Engineer: The target is a DUF3304 domain-containing protein from Oxalobacteraceae.

Target sequence: MKNWNHVTGSEKNGSGLQDRRGMLKFLGLGFLMPLAACNQGEGKPREHIVLNAEMFSYIDRPVFDIFFNGEDLGVMNNYGATGTIVGVRIPFGAQTLSWRLDGPRGMPRNGETVNMKNALVIAPGQIPPHIRYVGIHLYPDDTAEVTFSEGVPERTARGEEILAKRKQVDSK

Starting minibinder: MKEINYRKPRIKPFDDGTIDVNLFVLLRNDEESIYYHFEILGPKKDVDPDETINDFKKELEEALKQ

Predicted structure:
């Protein structure tokens, strides 16, 4: 049985501080925004929802300046994950997502911004009423995907396939 | 020699009186780039964002001396 309370973001962290980061997140967290993610009603249509987020990277290098709809959601090591990010505001409609590539000093493309190549549109009726989380998944082909879940997000089947392929190469 | 790059903190107050304080940190040298994330989520009256960020930085810098 998977105990997500103990899951590090990438199955491997790059350092002991990444382990401590995960632990600090647990210790500091009363992390349910139990929300009805709603605007105060003035009779206006709802324009956004607030969900907790977790991000997953399936990219073989660190990424930073991860902007989702203009909000900086932080950083991830190669093949990393963020754990829970509380209170992320998601406007309905077309989504924007970008991230910057990093690596050791002098690595080609360090600092390069990647804009999500695929279209991603979220409408109010597409989010079931019990959803508390959005999973945000970054892929090496410059595409991204979101998932909606009641519980803590998990890697996508596509993401798991990428990780499995990497494991075969590394064990060789 | 590692280069430490502190990113702009994510500081989010909430209507229920809590505040979430996050610091993201990039370490880079000729061989690797490694990122760290520090977070405290707690009552706004108990959490000073500036002091919290400084404590995260101290904790990181002390850990890196090992």
């Amino acid at each position: 049985m998977k105990n997500w309370n103990h899951v590090t973001g990438s199955e491997k962290n790059g350092s002991g501080l990444q382990d401590r980061r995960g632990m600090l997140k647990f210790l500091g967290l009363g992390f349910l925004m139990p929300l009805a993610a709603c605007n105060q009603g003035e009779g206006k249509p709802r324009e956004h929802i607030v969900l907790n987020a977790e991000m997953f990277s399936y990219i073989d290098r660190p990424v930073f300046d991860i902007f989702f709809n203009g909000e900086d959601l932080g950083v991830m090591n190669n093949y990393g994950a963020t754990g829970t990010i509380v209170g992320v505001r998601i406007p309905f409609g077309a989504q924007t997502l970008s991230w910057r590539l990093d690596g050791p000093r002098g690595m080609p493309r360090n600092g390069e911004t990647v804009n999500m190549k695929n279209a991603l549109v979220i409408a109010p009726g597409q989010i079931p009423p019990h959803i508390r989380y959005v999973g945000i998944h970054l892929y090496p082909d410059d595409t991204a995907e979101v998932t909606f879940s009641e519980g803590v997000p998990e890697r996508t089947a596509r993401g798991e396939e990428i990780l499995a392929k990497r494991k075969q190469v590394d064990s060789k | 020699m590692k280069e430490i790059n502190y990113r702009k903190p994510r500081i989010k107050p909430f209507d229920d009186g809590t505040i979430d304080v996050n610091l993201f940190v990039l370490l880079r040298n000729d061989e690797e780039s490694i990122y760290y994330h520090f977070e405290i989520l707690g009552p706004k009256k108990d959490v000073d964002p500036d002091e919290t960020i400084n404590d995260f930085k101290k904790e990181l810098e002390e850990a890196l001396k090992q």

Analyst: Every structure, gain, loss and tie discussed here is a computational estimate rather than a measurement.

Engineer: The first round changes binder histidine 37, which only grazes target Thr82, to asparagine. Which direction does binding move?

Analyst: Upward, in the prediction, so this becomes the current lead. Asn37 only brushes target Asn5 and Thr82, but the binder shifts: its Phe24 reaches target Leu73, its Asp30 gains contacts with target Arg105, and its Arg28 loses some nearby. The benefit may come from that repositioning.

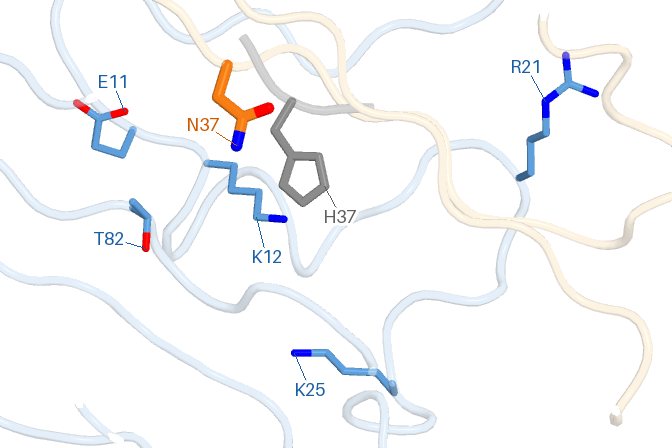
Histidine 37 to asparagine, with the old side chain gray, the new one orange, and target residues including Lys25 and Thr82 blue. Here and below, any dashes link polar atoms that lie close in one sampled model; the text counts only contacts that most of the models share.

Engineer: Binder Arg10, on the second strand, forms a salt bridge with target Glu71 and a hydrogen bond to the target's Val86 backbone. Does arginine 10 to isoleucine raise predicted binding?

Analyst: It does, and the edit is kept. Ile10 rests against target Asp72 and Leu73, while binder Lys12 picks up hydrogen bonds to the backbone of target Val86 and Gly87. Isoleucine suits a strand, and probably adds nonpolar packing while the lysine covers the polar role.

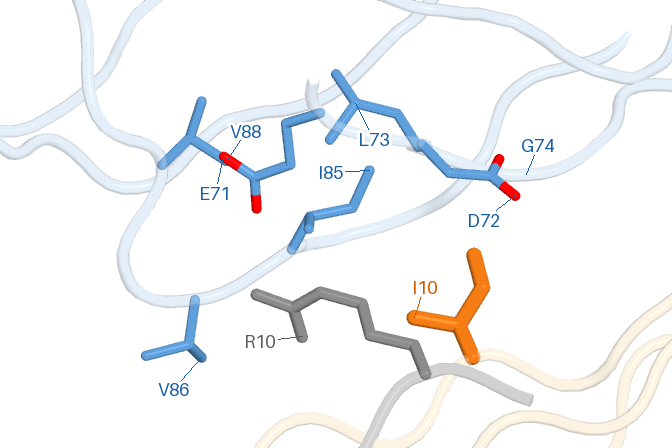
Arginine 10 to isoleucine, with target Glu71, Asp72, Leu73 and Val86.

Engineer: Binder Ile40, on the fourth strand, lies against target Asn3 and Trp4. Can the isoleucine 40 to valine variant out-bind the current lead?

Analyst: No, the prediction is a tie, so isoleucine stays. The shorter valine only skims target Lys2, which suggests the old packing contributes little.

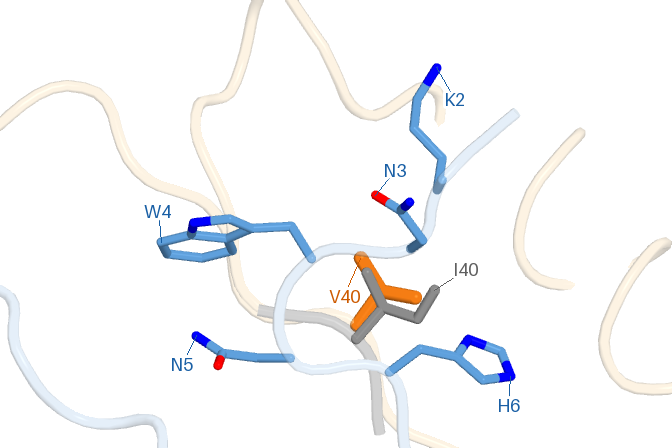
Isoleucine 40 to valine, with target Lys2, Asn3 and Trp4.

Engineer: Binder Lys12 pairs with target Glu71 as well as bonding to the target backbone at Val86 and Gly87. Is the binder improved by lysine 12 to leucine?

Analyst: It appears not; predicted binding worsens sharply, and lysine stays. The variant cannot be placed reliably on the target, so its contacts are unknown. Leucine's side chain offers neither charge nor hydrogen bonds, which likely accounts for the loss.

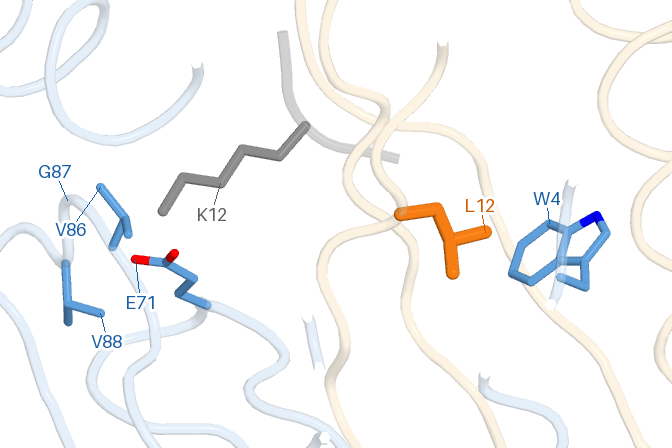
Lysine 12 to leucine, laid onto the earlier design's pose, with target Glu71, Val86 and Gly87.

Engineer: Binder Arg7, in a loop, leans on target Phe64 and forms a salt bridge with target Asp102. Is binding preserved, improved or reduced after arginine 7 to isoleucine?

Analyst: Greatly reduced, by prediction, so the edit is dropped. No trustworthy bound arrangement emerges. Arginine can lie along an aromatic ring and still reach an acidic group, a combination the short, uncharged isoleucine presumably cannot replace.

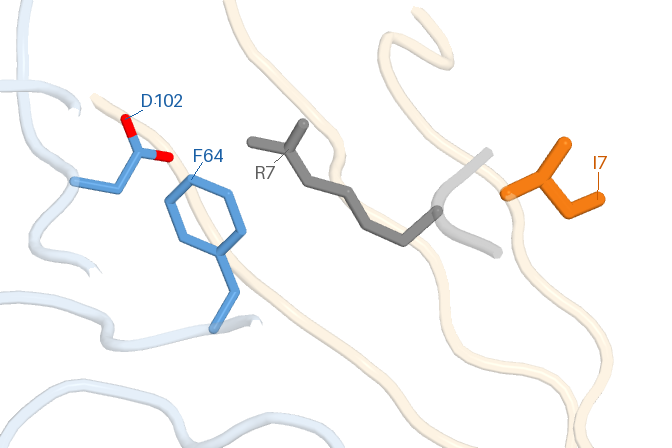
Arginine 7 to isoleucine, with target Phe64 and Asp102.

Engineer: Binder Tyr35, on the fourth strand, touches target Pro62, Phe64, Val75 and Asp102. It hydrogen-bonds to that aspartate and, through its backbone, to target Asn77. How does tyrosine 35 to alanine affect the bound state?

Analyst: The modelled bound state is stabilised, and this becomes the current lead. Ala35 keeps the contact with target Val75 and the bond to Asn77. Binder Leu26 now meets target Phe64, and binder Arg7 switches its salt bridge to target Asp65, though near the like-charged target Arg100. Removing the bulky ring may let its neighbours settle better.

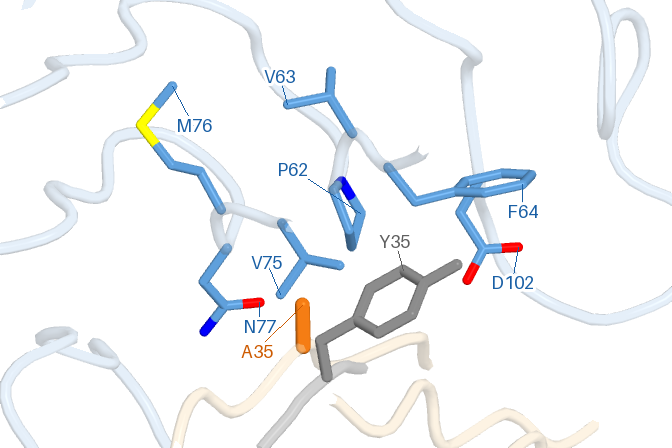
Tyrosine 35 to alanine, with target Pro62, Phe64, Val75, Asn77 and Asp102.

Engineer: Binder Asn22, on the third strand, has no lasting contact with the target. Which way does binding move with asparagine 22 to serine?

Analyst: Nowhere; it is predicted to stay flat, and asparagine remains. Serine finds no steady partner either, so the exchange seems to lie outside the working interface.

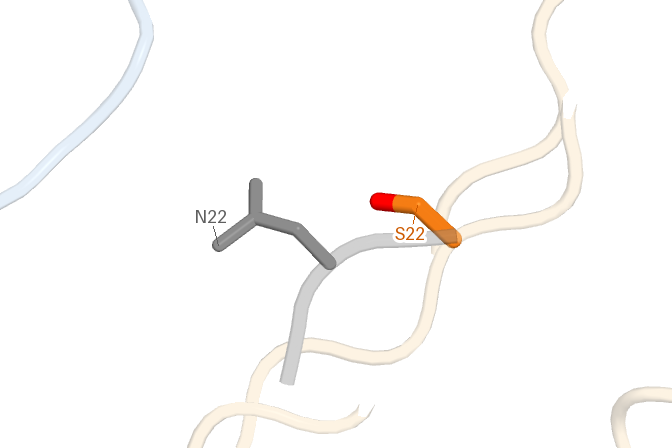
Asparagine 22 to serine, with no target residue close enough to be drawn.

Engineer: Binder Ala35 touches target Val75 and bonds through its backbone to target Asn77. Say whether alanine 35 to leucine raises binding.

Analyst: It doesn't; it lowers predicted binding steeply, so alanine stays. Leucine keeps both contacts and adds target Pro62, but binder Ser33 loses target Pro62 and Pro104, and binder Leu26 loses target Val75. With tyrosine and leucine both behind alanine, bulk here probably disturbs the surrounding fit.

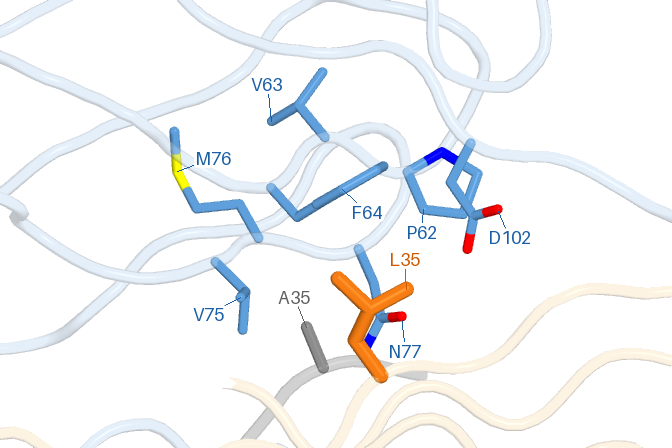
Alanine 35 to leucine, with target Pro62, Val75 and Asn77.

Engineer: Next door, binder Ile34 makes only glancing contact with target Pro62 and Asn77. Can isoleucine 34 to tyrosine beat the current lead?

Analyst: No, it ties in the predictions and is set aside. Tyr34 is just as peripheral. Binder Tyr36 gains packing with target Thr8, and binder Asn37 a backbone hydrogen bond with target Val7, without evident benefit.

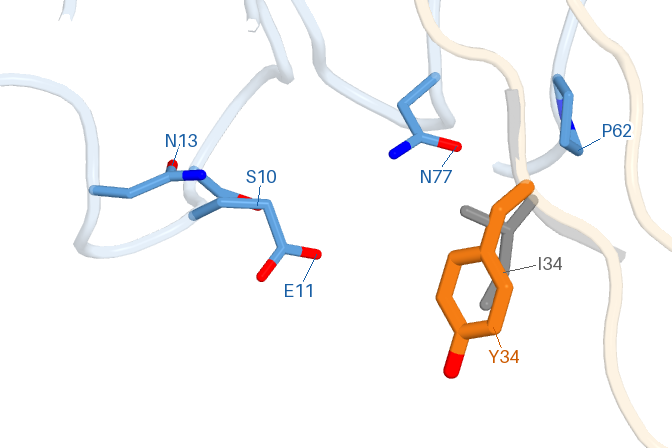
Isoleucine 34 to tyrosine, with target Pro62 and Asn77.

Engineer: Binder Asn29, in a loop, shares a backbone-to-backbone hydrogen bond with target Arg105. Does asparagine 29 to glycine improve the binder?

Analyst: It appears not; computed binding is unchanged, and asparagine stays. Glycine makes the same bond, which needs no side chain and likely explains the tolerance.

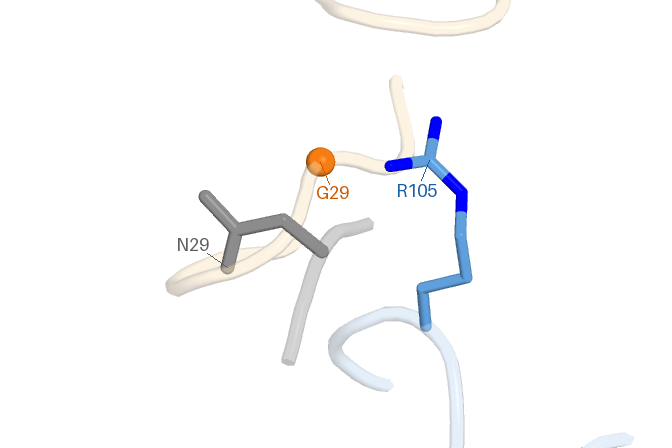
Asparagine 29 to glycine, with target Arg105.

Engineer: Binder Glu39, on the fourth strand, sits against target Asn5, and their backbones hydrogen-bond. Is binding preserved, improved or reduced following glutamate 39 to glutamine?

Analyst: Preserved, according to the prediction, so the current lead stands. Gln39 lies against target Thr8 instead. Neither the charge nor the particular partner seems essential.

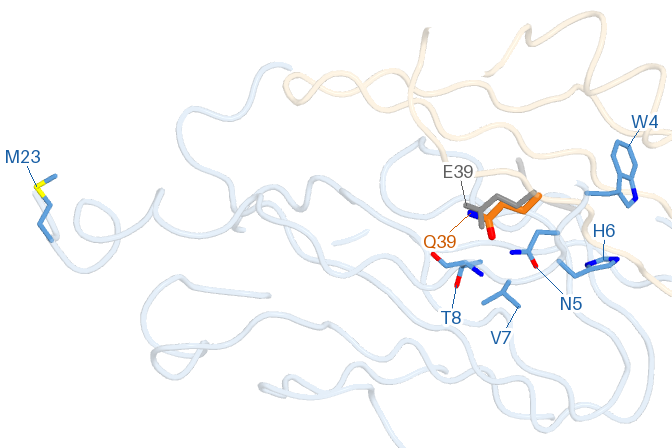
Glutamate 39 to glutamine, with target Asn5 and Thr8.

Engineer: Binder Leu26, on the third strand, nestles against target Phe64 and Val75. How would you characterise the impact of leucine 26 to valine on the bound state?

Analyst: It is predicted to be strongly destabilised, and leucine is retained. Val26 keeps target Phe64 but trades Val75 for the charged Asp102. Binder Ser33 also loses target Pro104, and binder Glu3 its salt bridge with target Arg105. Valine may be too short to fill this nonpolar patch without displacing the binder.

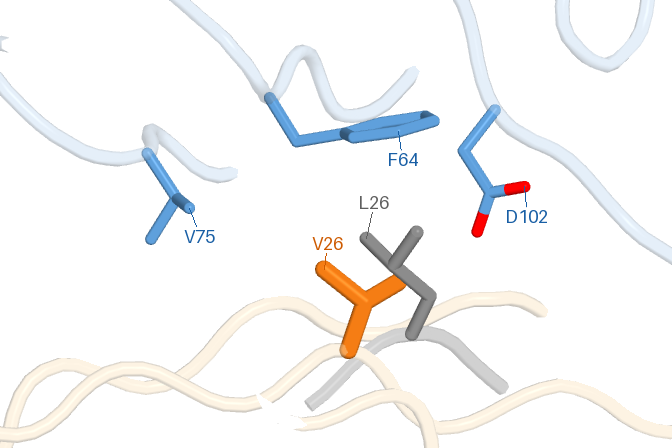
Leucine 26 to valine, with target Phe64, Val75 and Asp102.

Engineer: In the current lead, Glu3 on the first strand still pairs with target Arg105. Where does binding go with glutamate 3 to glutamine?

Analyst: It stays level in the predictions, so glutamate remains. Neutral Gln3 hardly reaches that arginine, suggesting the salt bridge is dispensable, as charge pairs exposed to water often are.

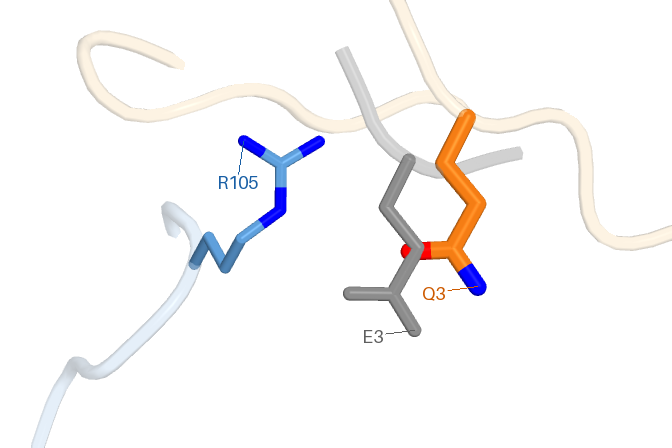
Glutamate 3 to glutamine, with target Arg105.

Engineer: Binder Phe24, on the third strand, covers target Gly74 and Val75. Does phenylalanine 24 to leucine raise binding?

Analyst: It is predicted to, and the variant becomes the current lead. Leu24 covers the same residues, while binder Leu26 slips off target Val75. A smaller aliphatic side chain may sit more comfortably there, but the contacts alone don't explain the gain.

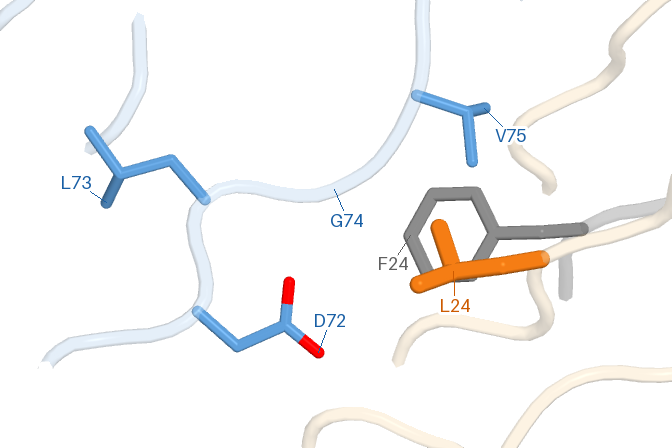
Phenylalanine 24 to leucine, with target Gly74 and Val75.

Engineer: Binder Glu31, in a loop, just brushes target Pro104. Can the glutamate 31 to alanine variant out-bind the current lead?

Analyst: No, their computed binding is about equal, and glutamate stays. Alanine brushes the same proline, so the longer, charged side chain apparently adds little.

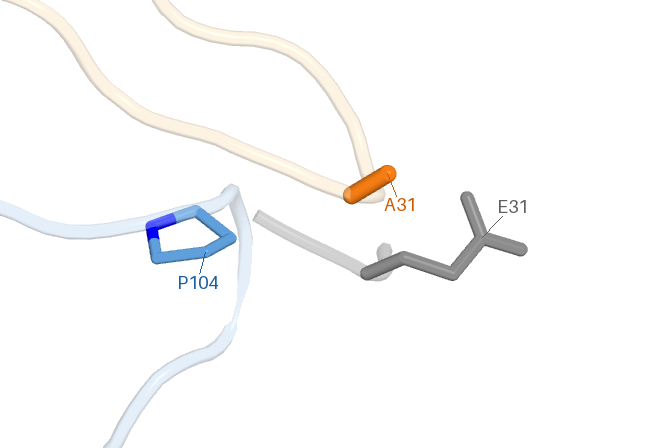
Glutamate 31 to alanine, with target Pro104.

Engineer: Binder Asp16, in another loop, lightly touches target Phe31 and Met33. Is the binder improved by aspartate 16 to tyrosine?

Analyst: It appears not; predicted binding is far worse, and the edit is discarded. There is no dependable pose to inspect, and the faint original contacts don't explain the drop. Aspartate often supports turns, so the loop may lose its shape, or the ring may not fit.

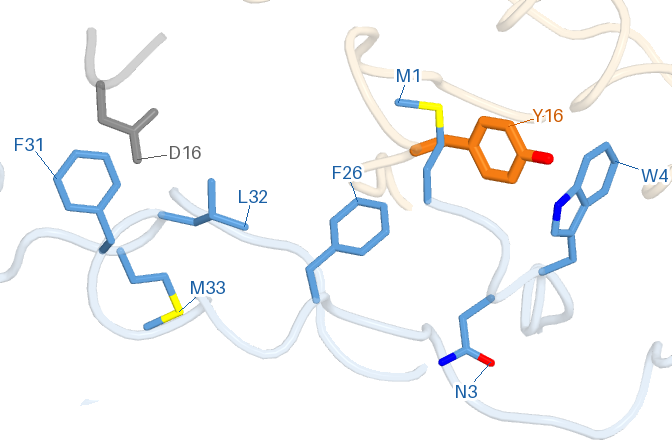
Aspartate 16 to tyrosine, laid onto the earlier design's pose, with target Phe31 and Met33.

Engineer: Binder Phe38, on the fourth strand, rests on target Leu17. Does phenylalanine 38 to serine preserve, improve or reduce binding?

Analyst: It preserves modelled binding, leaving the current lead in place. Ser38 makes no persistent target contact, so the ring's hydrophobic packing appears expendable.

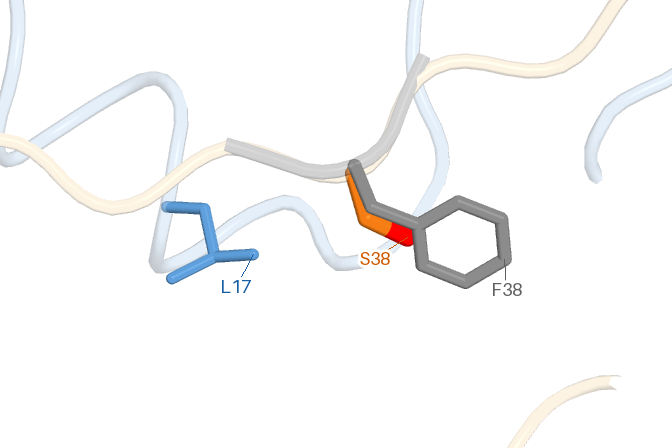
Phenylalanine 38 to serine, with the old binder laid onto the new pose beside target Leu17.

Engineer: With leucine now at position 24, binder Leu26 contacts only target Phe64. What does leucine 26 to valine do to the bound state in this round?

Analyst: It destabilises the predicted complex severely, so leucine stays. Val26 leaves target Phe64 for Asp102, and binder Ser33 again loses target Pro104. The same outcome in both backgrounds suggests that leucine's reach and shape matter.

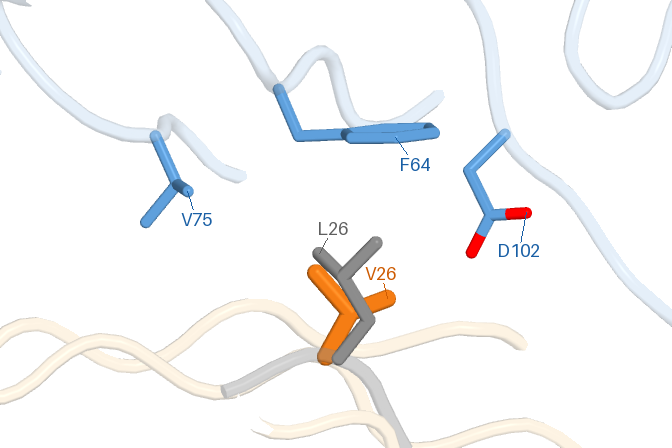
Leucine 26 to valine, with target Phe64, Val75 and Asp102.

Engineer: Which design ranks best overall?

Analyst: The one combining histidine 37 to asparagine, arginine 10 to isoleucine, tyrosine 35 to alanine and phenylalanine 24 to leucine. Its predicted binding is far better than the starting design's, and its interface is modelled with confidence.

Its sequence: MKEINYRKPIIKPFDDGTIDVNLLVLLRNDEESIAYNFEILGPKKDVDPDETINDFKKELEEALKQ

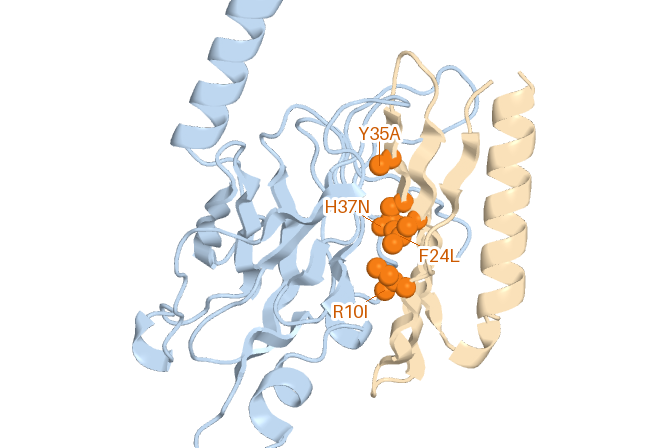
The whole final complex, with the target pale blue, the binder pale orange and the side chains that differ from the start as orange spheres.

Engineer: What does this target want from a binder?

Analyst: The predictions favor well-fitted aliphatic packing supported by long, positive side chains. For packing, binder Ile10 meets target Asp72 and Leu73, binder Leu24 covers target Gly74 and Val75, and binder Leu26 reaches target Phe64. For charge, binder Arg7 spans target Phe64 and Asp65, while binder Lys12 ties target Glu71 to the backbone of Val86 and Gly87. Binder position 35 does best small, and position 37 prefers asparagine to histidine.

Binder Arg28, Asn29, Asp30 and Ser33 hold the target loop from Asp102 to Arg105. The serine's contact with target Pro104 disappears in several large predicted losses, though no edit tests it directly.

The predictions argue against hydrophobic replacements at binder positions 7 and 12, valine at 26, bulk at 35 and tyrosine at 16. The single edits tried at 3, 22, 29, 31, 34, 38, 39 and 40 are tolerated, but bring no expected gain in binding.